# What a Bacterial DUF1330 Protein Asks of a Nanobody

The surface covered here is mostly helical, with a greasy strip down its middle and charged and polar residues around it. It belongs to a DUF1330 domain-containing protein from Alphaproteobacteria, and the binder is a nanobody that reaches it with all three of its variable loops (CDRs).

The target chain: MTALQPSPDQIAAFLKADMDEPVCMVNLLKFRAEAAYDAGTPEAAEGLTGQAAYARYGAGVSKVFKKIGAKPVYFAPVQRFMIGTGDWDAVALAWYPSRRVFLEMPQRDDYRAIHYHRDAGLLHQDLIETTPGAI

The starting nanobody: EVQLVESGGGLVQPGGSLRLSCTTSTSVFGLLGFGWYRQAPGKQRELVASINFRGDTKYADSMKGRFTISRDNARNTVFLEMNNLTTEDTAVYYCNAYLLFNGKVVVEYWGQGTQVTVSS

The predicted pose of the binder on its target:
């Protein structure tokens, strides 16, 4: 099942954890071939690829990250699977100072103002919670 | 699971006032928005007032000026102050809590309700 937002059960489980502990979120990203902006937006006529639309989201969200103390950790295109199978275009890792900050971000006005670029560019994703390791 | 416990209901004379409370023990209170709903016998449940996680409030048109919603994040409590009550305000009042993610409600919780009866 492909998804673009968390389910109620996933959120409920997340809320049971310690909200003040840091997390690193692993994003497995599949881009649309062509961006899917709503017909009334300026971007609808630009002919952007899904990846180009997602890059606009990335630029906007990195400004939000600086305000909330979150950090991009890693971003790279997928080349191939060496073990296992899948169909992903890119991997992005983002560190958040707490689970609370992660849940506060999608409620911010400045984040919501640029979130539509993600919806236009992204076909689906996996968003995976991890605990920062000893590396 | 977030549990919501309403209190402060009861019997009051017309023109009177009541203060309803909705308390929860969740560590995520500050992330939640809240609402008060009511349901009179034979009627559909209706929104009375809501307050988001930032403290912004909304009221049903018929409640404006008589009812006030507020939140105390330090005590994990949401209040509904009800003034100038009439018999038409008689209903079970329910506390509602919700979490938004990207503008959509992703979880929602309901209390068991508290009875408010306005009668001479």
């Amino acid at each position: 099942m492909t998804a673009l937002q968390p389910s109620p059960d996933q959120i409920a489980a997340f809320l049971k954890a310690d909200m003040d502990e840091p997390v690193c979120m692993v994003n497995l990203l599949k881009f649309r071939a062509e961006a899917a902006y709503d017909a009334g937006t300026p971007e609808a006529a630009e002919g952007l690829t899904g990846q180009a639309a997602y890059a606009r989201y990335g630029a906007g969200v990195s400004k939000v990250f600086k305000k909330i103390g979150a950090k991009p950790v890693y971003f790279a295109p997928v080349q191939r699977f060496m073990i296992g199978t899948g169909d992903w275009d890119a991997v992005a890792l983002a560190w958040y100072p707490s689970r609370r900050v992660f849940l506060e971000m999608p409620q911010r006005d400045d984040y919501r103002a640029i979130h539509y670029h993600r919806d236009a560019g992204l076909l689906h994703q996996d968003l995976i919670e991890t605990t920062p390791g000893a590396i | 699971e977030v549990q919501l416990v309403e209190s402060g209901g009861g019997l009051v004379q017309p023109g009177g006032s009541l203060r309803l409370s909705c308390t929860t023990s969740t560590s995520v209170f500050g992330l939640l928005g809240f609402g008060w709903y009511r349901q009179a016998p034979g009627k559909q449940r209706e929104l009375v007032a809501s307050i988001n996680f930032r403290g912004d409030t909304k009221y049903a048109d018929s409640m404006k000026g008589r009812f006030t919603i507020s939140r105390d994040n330090a005590r994990n409590t949401v209040f509904l102050e009800m003034n100038n009550l009439t018999t038409e305000d008689t209903a079970v009042y329910y506390c509602n809590a919700y979490l938004l993610f990207n503008g959509k409600v992703v979880v929602e919780y309901w209390g068991q309700g508290t009875q408010v009866t306005v009668s001479s």

Residues are numbered sequentially along each chain, not by an antibody scheme. On the target, Ile11, Leu15, Met19, Phe102 and Leu103 supply much of the grease, helped by Pro6, Pro8 and Pro106. Gln5, Glu104, Gln107, Asp109 and His115 offer polar or charged partners.

In the starting model, the binder's CDR1 sets Val28 on Leu15 and Met19, and Leu31 on Leu103 and Glu104. In CDR2, Phe53 covers Gln107 and Arg54 forms a salt bridge with Asp109. CDR3 brings Phe101 into a pocket of Pro6, Phe102, Leu103 and Pro106, while Val106 and Val107 lean on Ile11.

Everything below, structures and outcomes alike, is computed from predicted complexes and not measured at the bench. Each candidate carries two mutations and is compared with the working design, the best one so far.

## 1. Leu31 and Phe101

The first candidate puts tryptophan in place of Leu31 in CDR1 and asparagine in place of Phe101 in CDR3. Looking at this pair, the predicted binding verdict is strongly unfavorable, so the working design is unchanged. Leu31 had been resting on the target's Leu103 and Glu104, and Phe101 on its greasy pocket. The model can no longer place either new side chain reliably. Asparagine is probably too polar for that pocket, though the pair doesn't show how much each mutation costs.

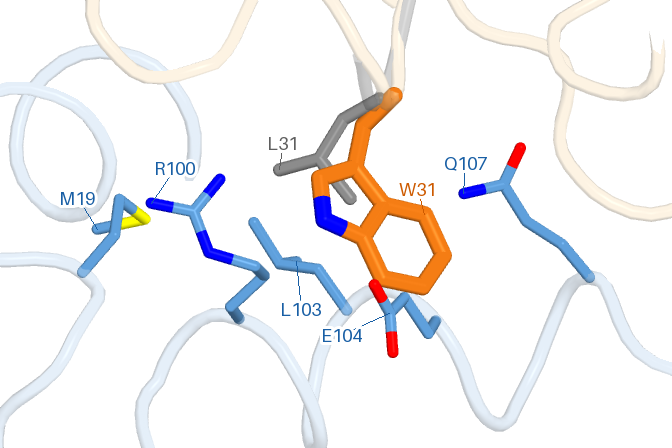
Tryptophan (orange) in place of Leu31 (gray), laid onto the earlier design's pose, with the target's Met19, Arg100, Leu103, Glu104 and Gln107 in blue. Here and below, any dashes link polar atoms that lie close in one sampled model; the discussion ignores those that don't recur across predictions.

## 2. Val28 and Tyr109

Here threonine takes the place of Val28 in CDR1, and proline the place of Tyr109 late in CDR3. Assuming the binder acquires both, the complex is predicted to be about as stable as before, and neither is carried forward. Thr28 still sits against the target's Leu15 and Met19, as valine did. Tyr109 had only grazed Leu15, and Pro109 makes no steady contact. Threonine is close to valine in size, which may be why the swap is tolerated.

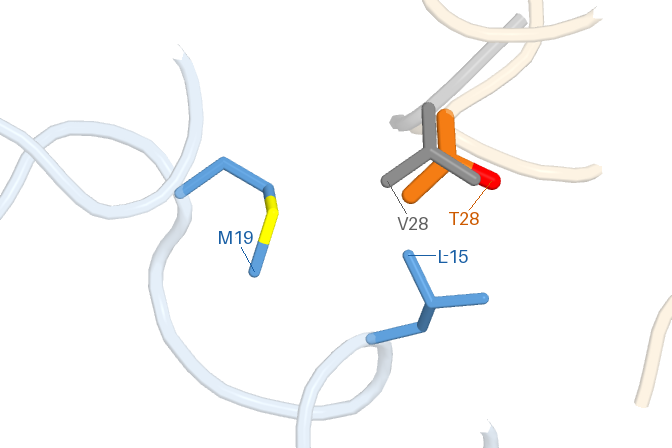
Threonine in place of Val28, beside the target's Leu15 and Met19.

## 3. Leu99 and Val106

Both mutations fall in CDR3: glutamate in place of Leu99 and tryptophan in place of Val106. Carrying them, the binder is predicted to bind far worse than the working design, which stays in place. Leu99 had lightly touched the target's Ile11, Leu15 and Gln107, and Val106 had packed against Ile11. Neither replacement settles into a trustworthy position. A negative charge next to Ile11 and Leu15 is a likely problem, and tryptophan may be too large for valine's space, but the two effects are not separated.

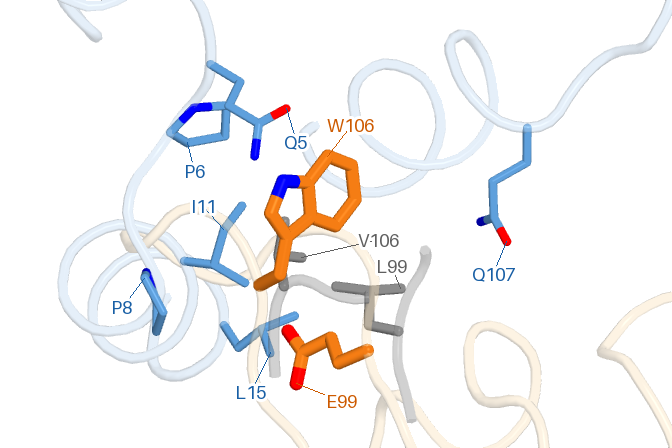
Tryptophan in place of Val106 and glutamate in place of Leu99, laid onto the earlier design's pose, near the target's Gln5, Pro6, Pro8, Ile11, Leu15 and Gln107.

## 4. Ser27 and Leu31

This candidate changes CDR1 twice, with alanine in place of Ser27 and tyrosine in place of Leu31. For this pair against the target, the prediction is unfavorable, and the working design keeps its serine and leucine. Ser27 made only a glancing contact with the target's Arg100, so there was little to lose there. Leu31 did more, covering Leu103 and Glu104, and Tyr31 has no dependable placement. Tyrosine's added bulk and polarity may suit the spot poorly.

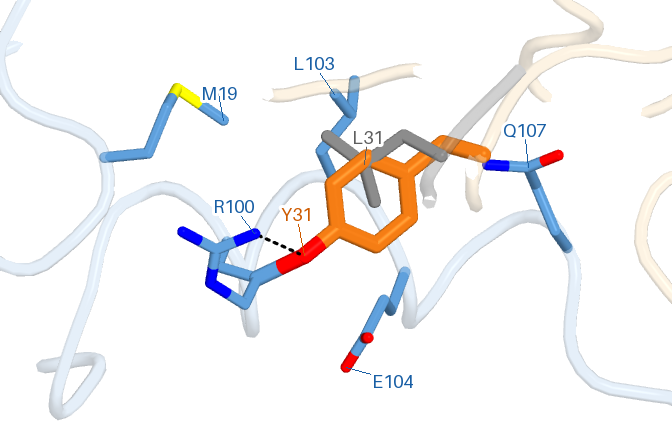
Tyrosine in place of Leu31, with the target's Met19, Arg100, Leu103, Glu104 and Gln107.

## 5. Asn102 and Val107

In CDR3, glycine replaces Asn102 and leucine replaces Val107. Looking at the two together, the predicted binding verdict is neutral, and the working design stays as it was. Asn102 had hydrogen-bonded to the target's His115 and packed on it; Gly102 merely brushes His115 and Pro106. Leu107 keeps valine's contact with Ile11 but loses the one with Pro8. That Leu107 is still greasy may help explain the tolerance, while the lost hydrogen bond seems to matter little in this pairing.

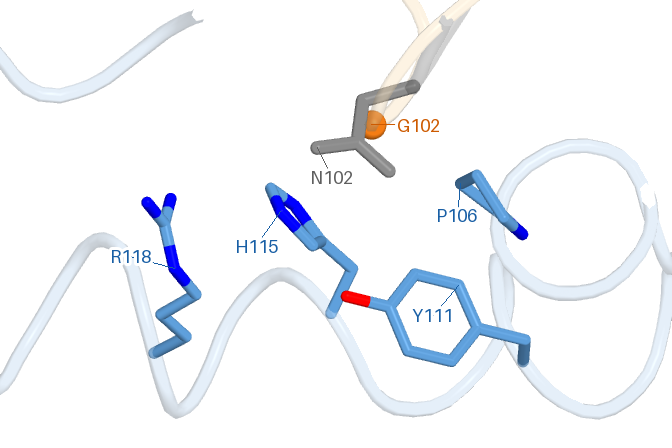
Glycine in place of Asn102, near the target's Pro106, Tyr111, His115 and Arg118.

## 6. Val28 and Leu31

Two CDR1 positions change again: tryptophan in place of Val28 and asparagine in place of Leu31. Assuming the binder acquires both, the complex is expected to be less stable, so neither is kept. The valine had covered the target's Leu15 and Met19, and the leucine Leu103 and Glu104. Both new side chains are left without a convincing position. Tryptophan is much larger than valine, and asparagine gives up leucine's greasy surface; either could contribute.

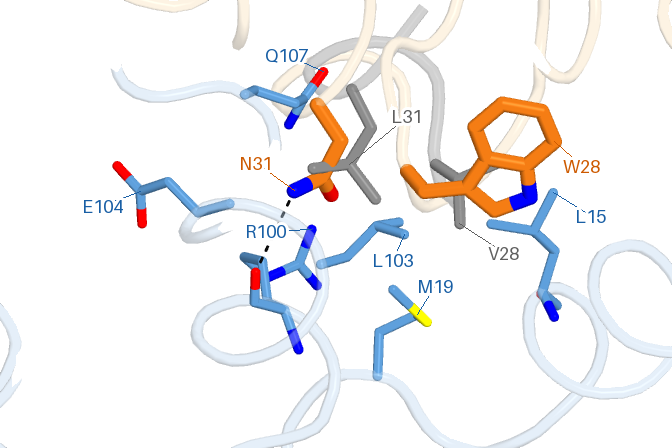
Asparagine in place of Leu31 and tryptophan in place of Val28, near the target's Leu15, Met19, Arg100, Leu103, Glu104 and Gln107.

## 7. Phe53 and Val107

Isoleucine goes in twice, in place of Phe53 in CDR2 and of Val107 in CDR3. Carrying both, the binder is predicted to bind better than the working design, and the pair is carried forward. Ile53 still packs on the target's Gln107. Ile107 keeps Ile11 and trades Pro8 for Ala12, a good match of greasy surfaces. Nearby, the binder's Arg54 gains a hydrogen bond to the backbone of Gln107, but also comes close to the like-charged Arg112. Which mutation brings the gain is not resolved.

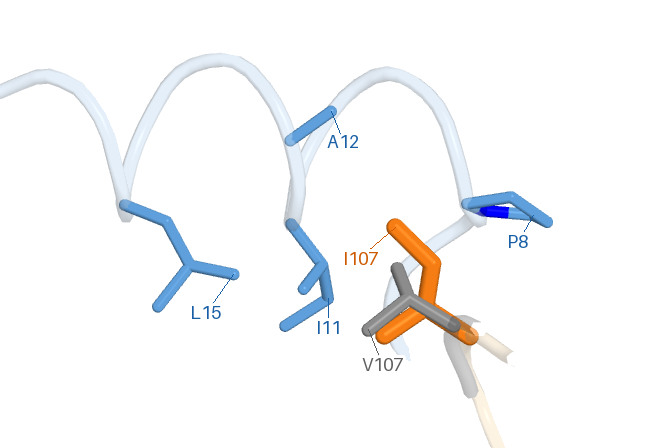
Isoleucine in place of Val107, against the target's Pro8, Ile11, Ala12 and Leu15.

## 8. Arg54 and Gly103

Tyrosine now replaces Arg54 in CDR2, and arginine replaces Gly103 in CDR3. For this pair against the target, the model predicts essentially no effect, and the working design is retained. Tyr54 gives up arginine's salt bridge with Asp109 and its hydrogen bond to Gln107, but also its crowding with Arg112, and it packs on Gln107 instead. Those losses and gains may roughly cancel. Arg103, like the glycine before it, finds no steady partner on the target.

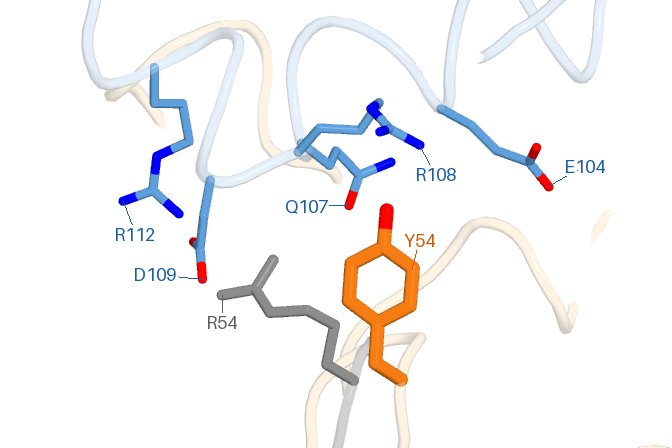
Tyrosine in place of Arg54, near the target's Glu104, Gln107, Arg108, Asp109 and Arg112.

## 9. Leu100 and Ile107

This CDR3 pair is tryptophan in place of Leu100 and asparagine in place of Ile107. Looking at it, the predicted binding verdict is strongly unfavorable, and the working design keeps both originals. On paper the contacts look healthy: Trp100 packs on the target's Gln107 and Arg112, and Asn107 hydrogen-bonds to the backbone of Pro8 while touching Pro8 and Ile11. They do not account for so large a drop. Placing a polar side chain against Ile11 is one plausible cost.

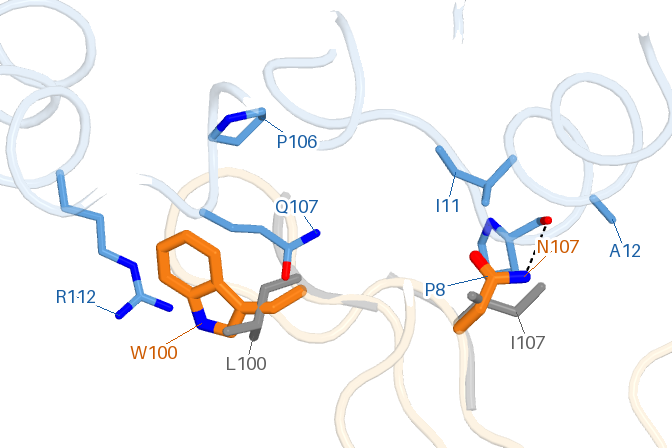
Asparagine in place of Ile107 and tryptophan in place of Leu100, near the target's Pro8, Ile11, Ala12, Pro106, Gln107 and Arg112.

## 10. Ser27 and Lys104

Glutamate stands in for Ser27 in CDR1, and histidine for Lys104 in CDR3. Assuming the binder acquires both, the complex is predicted to be about as stable as before; neither is adopted. Glu27 only skims the target's Arg100, just as serine did. His104 still packs on Gln5 and adds a hydrogen bond to it. One extra polar contact there appears to be worth little, at least in this combination.

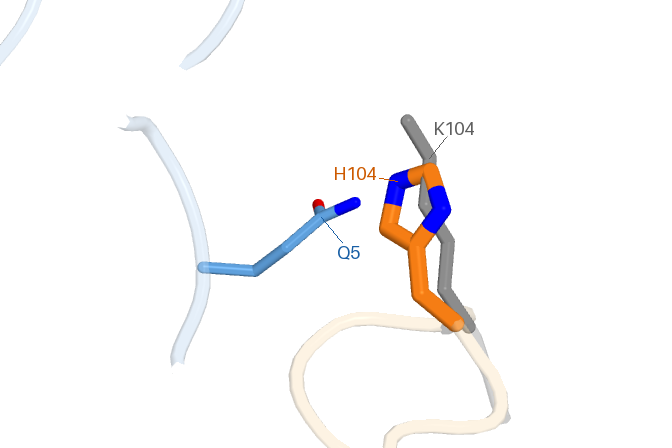
Histidine in place of Lys104, beside the target's Gln5.

## 11. Ser27 and Leu31

CDR1 takes histidine in place of Ser27 and serine in place of Leu31. Carrying them, the binder is predicted to bind worse than the working design, which does not change. His27 gains a hydrogen bond to the backbone of the target's Leu15 and packs on Met19. Ser31 keeps contact with Leu103 and Glu104, even adding a hydrogen bond to Glu104. Serine is smaller and more polar than leucine, so it probably covers Leu103 less well, a loss the contact list alone would not reveal.

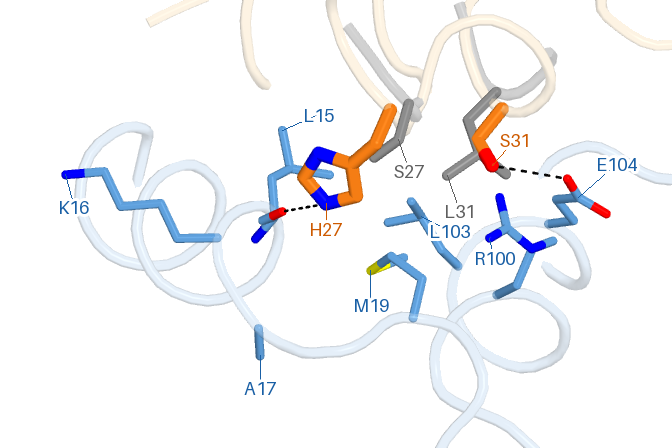
Serine in place of Leu31 and histidine in place of Ser27, near the target's Leu15, Lys16, Ala17, Met19, Arg100, Leu103 and Glu104.

## 12. Arg54 and Gly103

Asparagine replaces Arg54 in CDR2, and aspartate replaces Gly103 in CDR3. For this pair against the target, the prediction is favorable, and both mutations join the working design. Asn54 only grazes Gln107 and Asp109, giving up arginine's salt bridge along with its closeness to Arg112. Asp103 forms a new salt bridge with that same Arg112. Opposite charges meeting there offer a sensible reason for the gain, though the change at 54 could share in it.

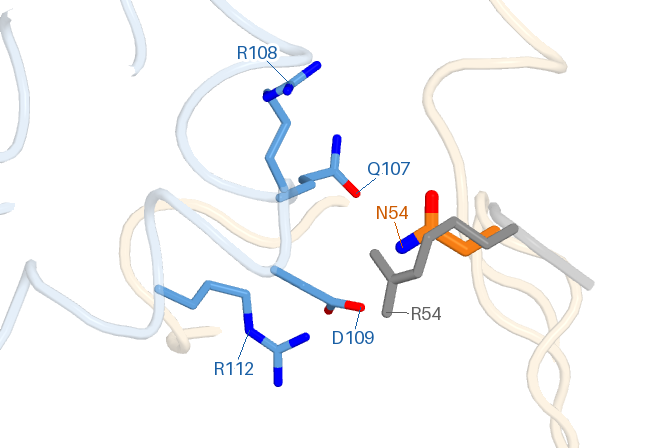
Asparagine in place of Arg54, near the target's Gln107, Arg108, Asp109 and Arg112.

## 13. Ile53 and Asp103

Leucine takes the place of Ile53 in CDR2, while glycine returns in place of Asp103 in CDR3. Looking at this pair, the predicted binding verdict is unfavorable, and the working design holds on to isoleucine and aspartate. Leu53 packs on the target's Gln107 much as isoleucine did. Gly103 cannot form the salt bridge with Arg112, and the binder's Leu100 also loses its packing on Gln107. The missing charge pair is the likelier cause, but leucine's part is not ruled out.

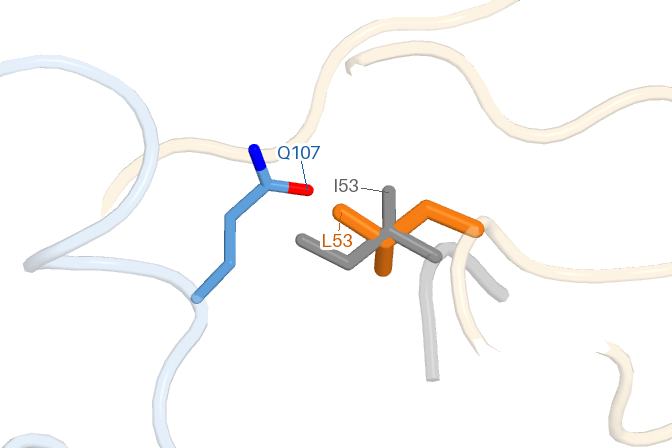
Leucine in place of Ile53, beside the target's Gln107.

## 14. Leu31 and Ile53

Phenylalanine replaces Leu31 in CDR1, and leucine again replaces Ile53 in CDR2. Assuming the binder acquires both, the complex is expected to be far less stable, so the working design stands. Leu31 had packed on the target's Arg100, Leu103 and Glu104, with its backbone hydrogen-bonded to Gln107. Ile53 had covered Gln107. Neither replacement is positioned with any confidence. Phenylalanine is greasy too, so its larger size may be the difficulty at 31.

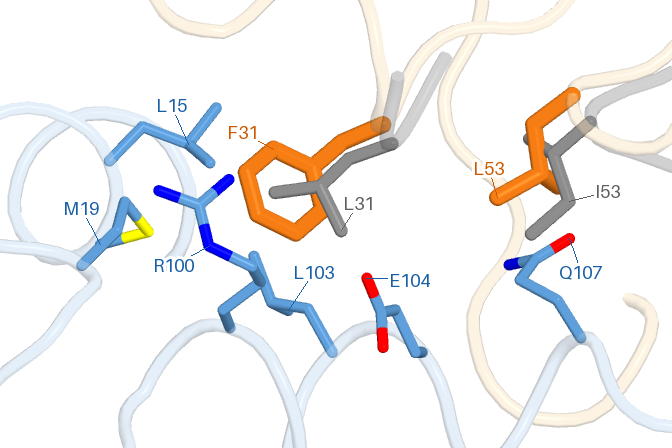
Phenylalanine in place of Leu31 and leucine in place of Ile53, near the target's Leu15, Met19, Arg100, Leu103, Glu104 and Gln107.

## 15. Asn54 and Phe101

Two aromatics arrive: phenylalanine in place of Asn54 in CDR2, and tryptophan in place of Phe101 in CDR3. Carrying them, the binder is predicted to bind better than the working design, and both are carried forward. Phe54 packs on the target's Gln107 and Arg108, where asparagine barely reached. Trp101 keeps all of phenylalanine's contacts and adds Ile11 and Leu127. The wider greasy coverage plausibly outweighs some small losses, including a hydrogen bond from the binder's Asn102 to Tyr111.

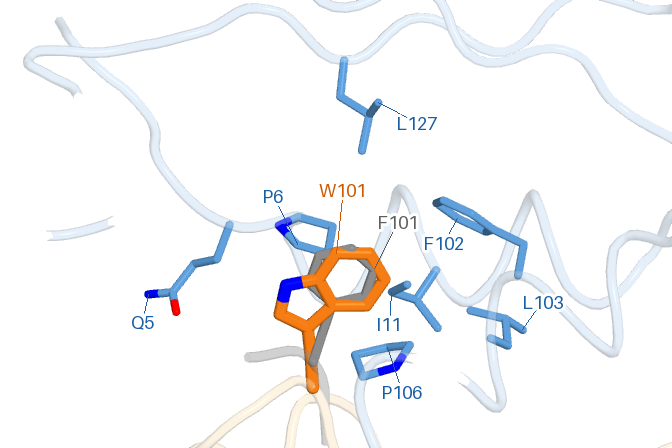
Tryptophan in place of Phe101, among the target's Gln5, Pro6, Ile11, Phe102, Leu103, Pro106 and Leu127.

## 16. Phe54 and Trp101

The same two positions change again, with tryptophan in place of Phe54 and arginine in place of Trp101. For this pair against the target, the prediction is unfavorable, and the working design keeps its phenylalanine and tryptophan. Trp54 retains the packing on Gln107 and Arg108 and adds a hydrogen bond to the backbone of Gln107. Arg101 holds on to Pro6 and Pro106 and reaches Gln5, but loses Ile11, Phe102, Leu103 and Leu127. A charged side chain is probably a poor fit for that pocket.

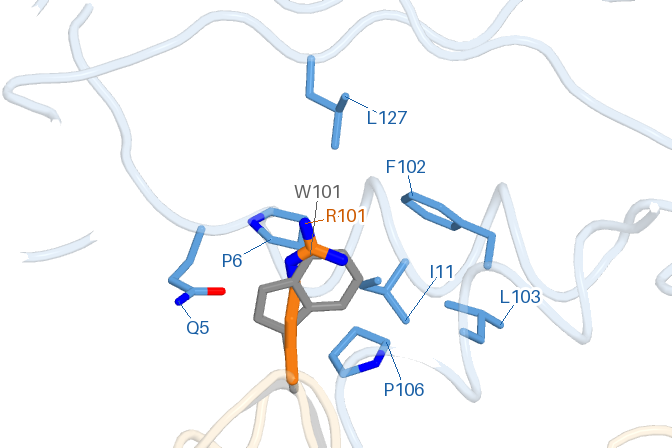
Arginine in place of Trp101, near the target's Gln5, Pro6, Ile11, Phe102, Leu103, Pro106 and Leu127.

## 17. Leu99 and Asn102

In CDR3, phenylalanine replaces Leu99 and leucine replaces Asn102. Looking at the two, the predicted binding verdict is neutral, and neither is carried forward. Phe99 stays on the target's Ile11 and swaps Leu15 for Leu103 and Gln107. Leu102 loses the hydrogen bond to His115 but packs on Pro106, Tyr111 and His115. The backbone at 102 still hydrogen-bonds to Pro106 and Arg112, which may help explain why the side chain can change so freely.

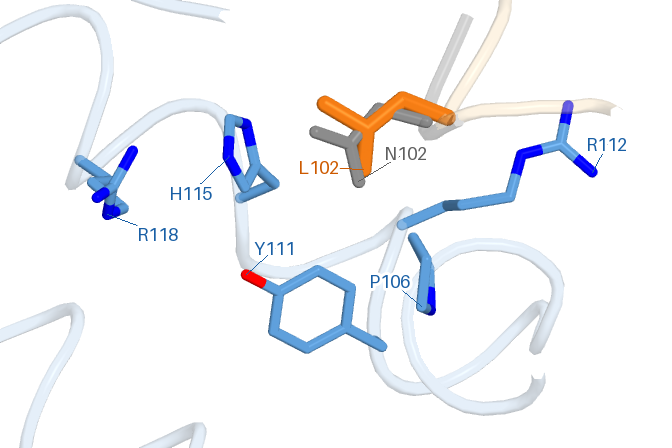
Leucine in place of Asn102, near the target's Pro106, Tyr111, Arg112, His115 and Arg118.

## The final design

The best design overall is the one reached with candidate 15. It differs from the start by isoleucine at 53, phenylalanine at 54, tryptophan at 101, aspartate at 103 and isoleucine at 107. It is predicted to bind far better than the starting nanobody, with moderate confidence in the modelled interface.

The final nanobody: EVQLVESGGGLVQPGGSLRLSCTTSTSVFGLLGFGWYRQAPGKQRELVASINIFGDTKYADSMKGRFTISRDNARNTVFLEMNNLTTEDTAVYYCNAYLLWNDKVVIEYWGQGTQVTVSS

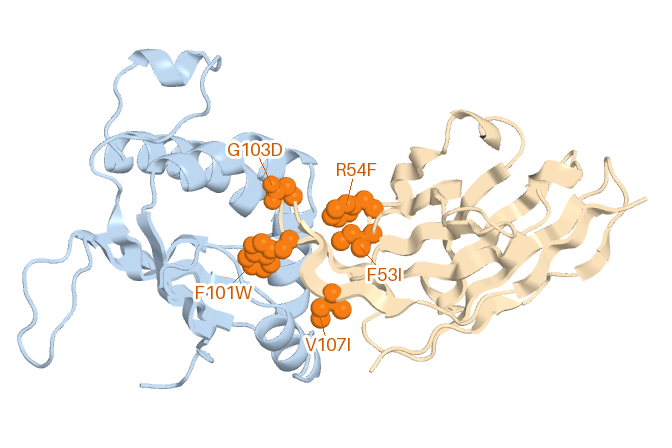
The whole final complex, target in pale blue and binder in pale orange, with the side chains that differ from the start as orange spheres.

## What this target wants from a binder

The predictions favor a greasy center. Position 101 of the binder carries much of it and wants a large aromatic: tryptophan came in with a gain, while asparagine and arginine appeared only in losing pairs. Position 107 wants a greasy side chain touching the target's Ile11; isoleucine and leucine are acceptable, and asparagine came with a large loss. Position 99 tolerates leucine or phenylalanine, but glutamate there is best avoided.

At 31, leucine is the safest choice. Tryptophan, tyrosine, asparagine, serine and phenylalanine all came with losses, though always beside a second mutation. Position 28 accepts valine or threonine, and tryptophan looks risky there, as it does at 106.

Around the edge, an acid at 103 suits the target's Arg112. Isoleucine at 53 looks preferable to leucine, and phenylalanine at 54 works alongside Trp101, but neither was tested alone. Positions 102 and 104 appear forgiving. The broad lesson is to keep polar and charged side chains out of the greasy center, and to place charge where an opposite charge is waiting.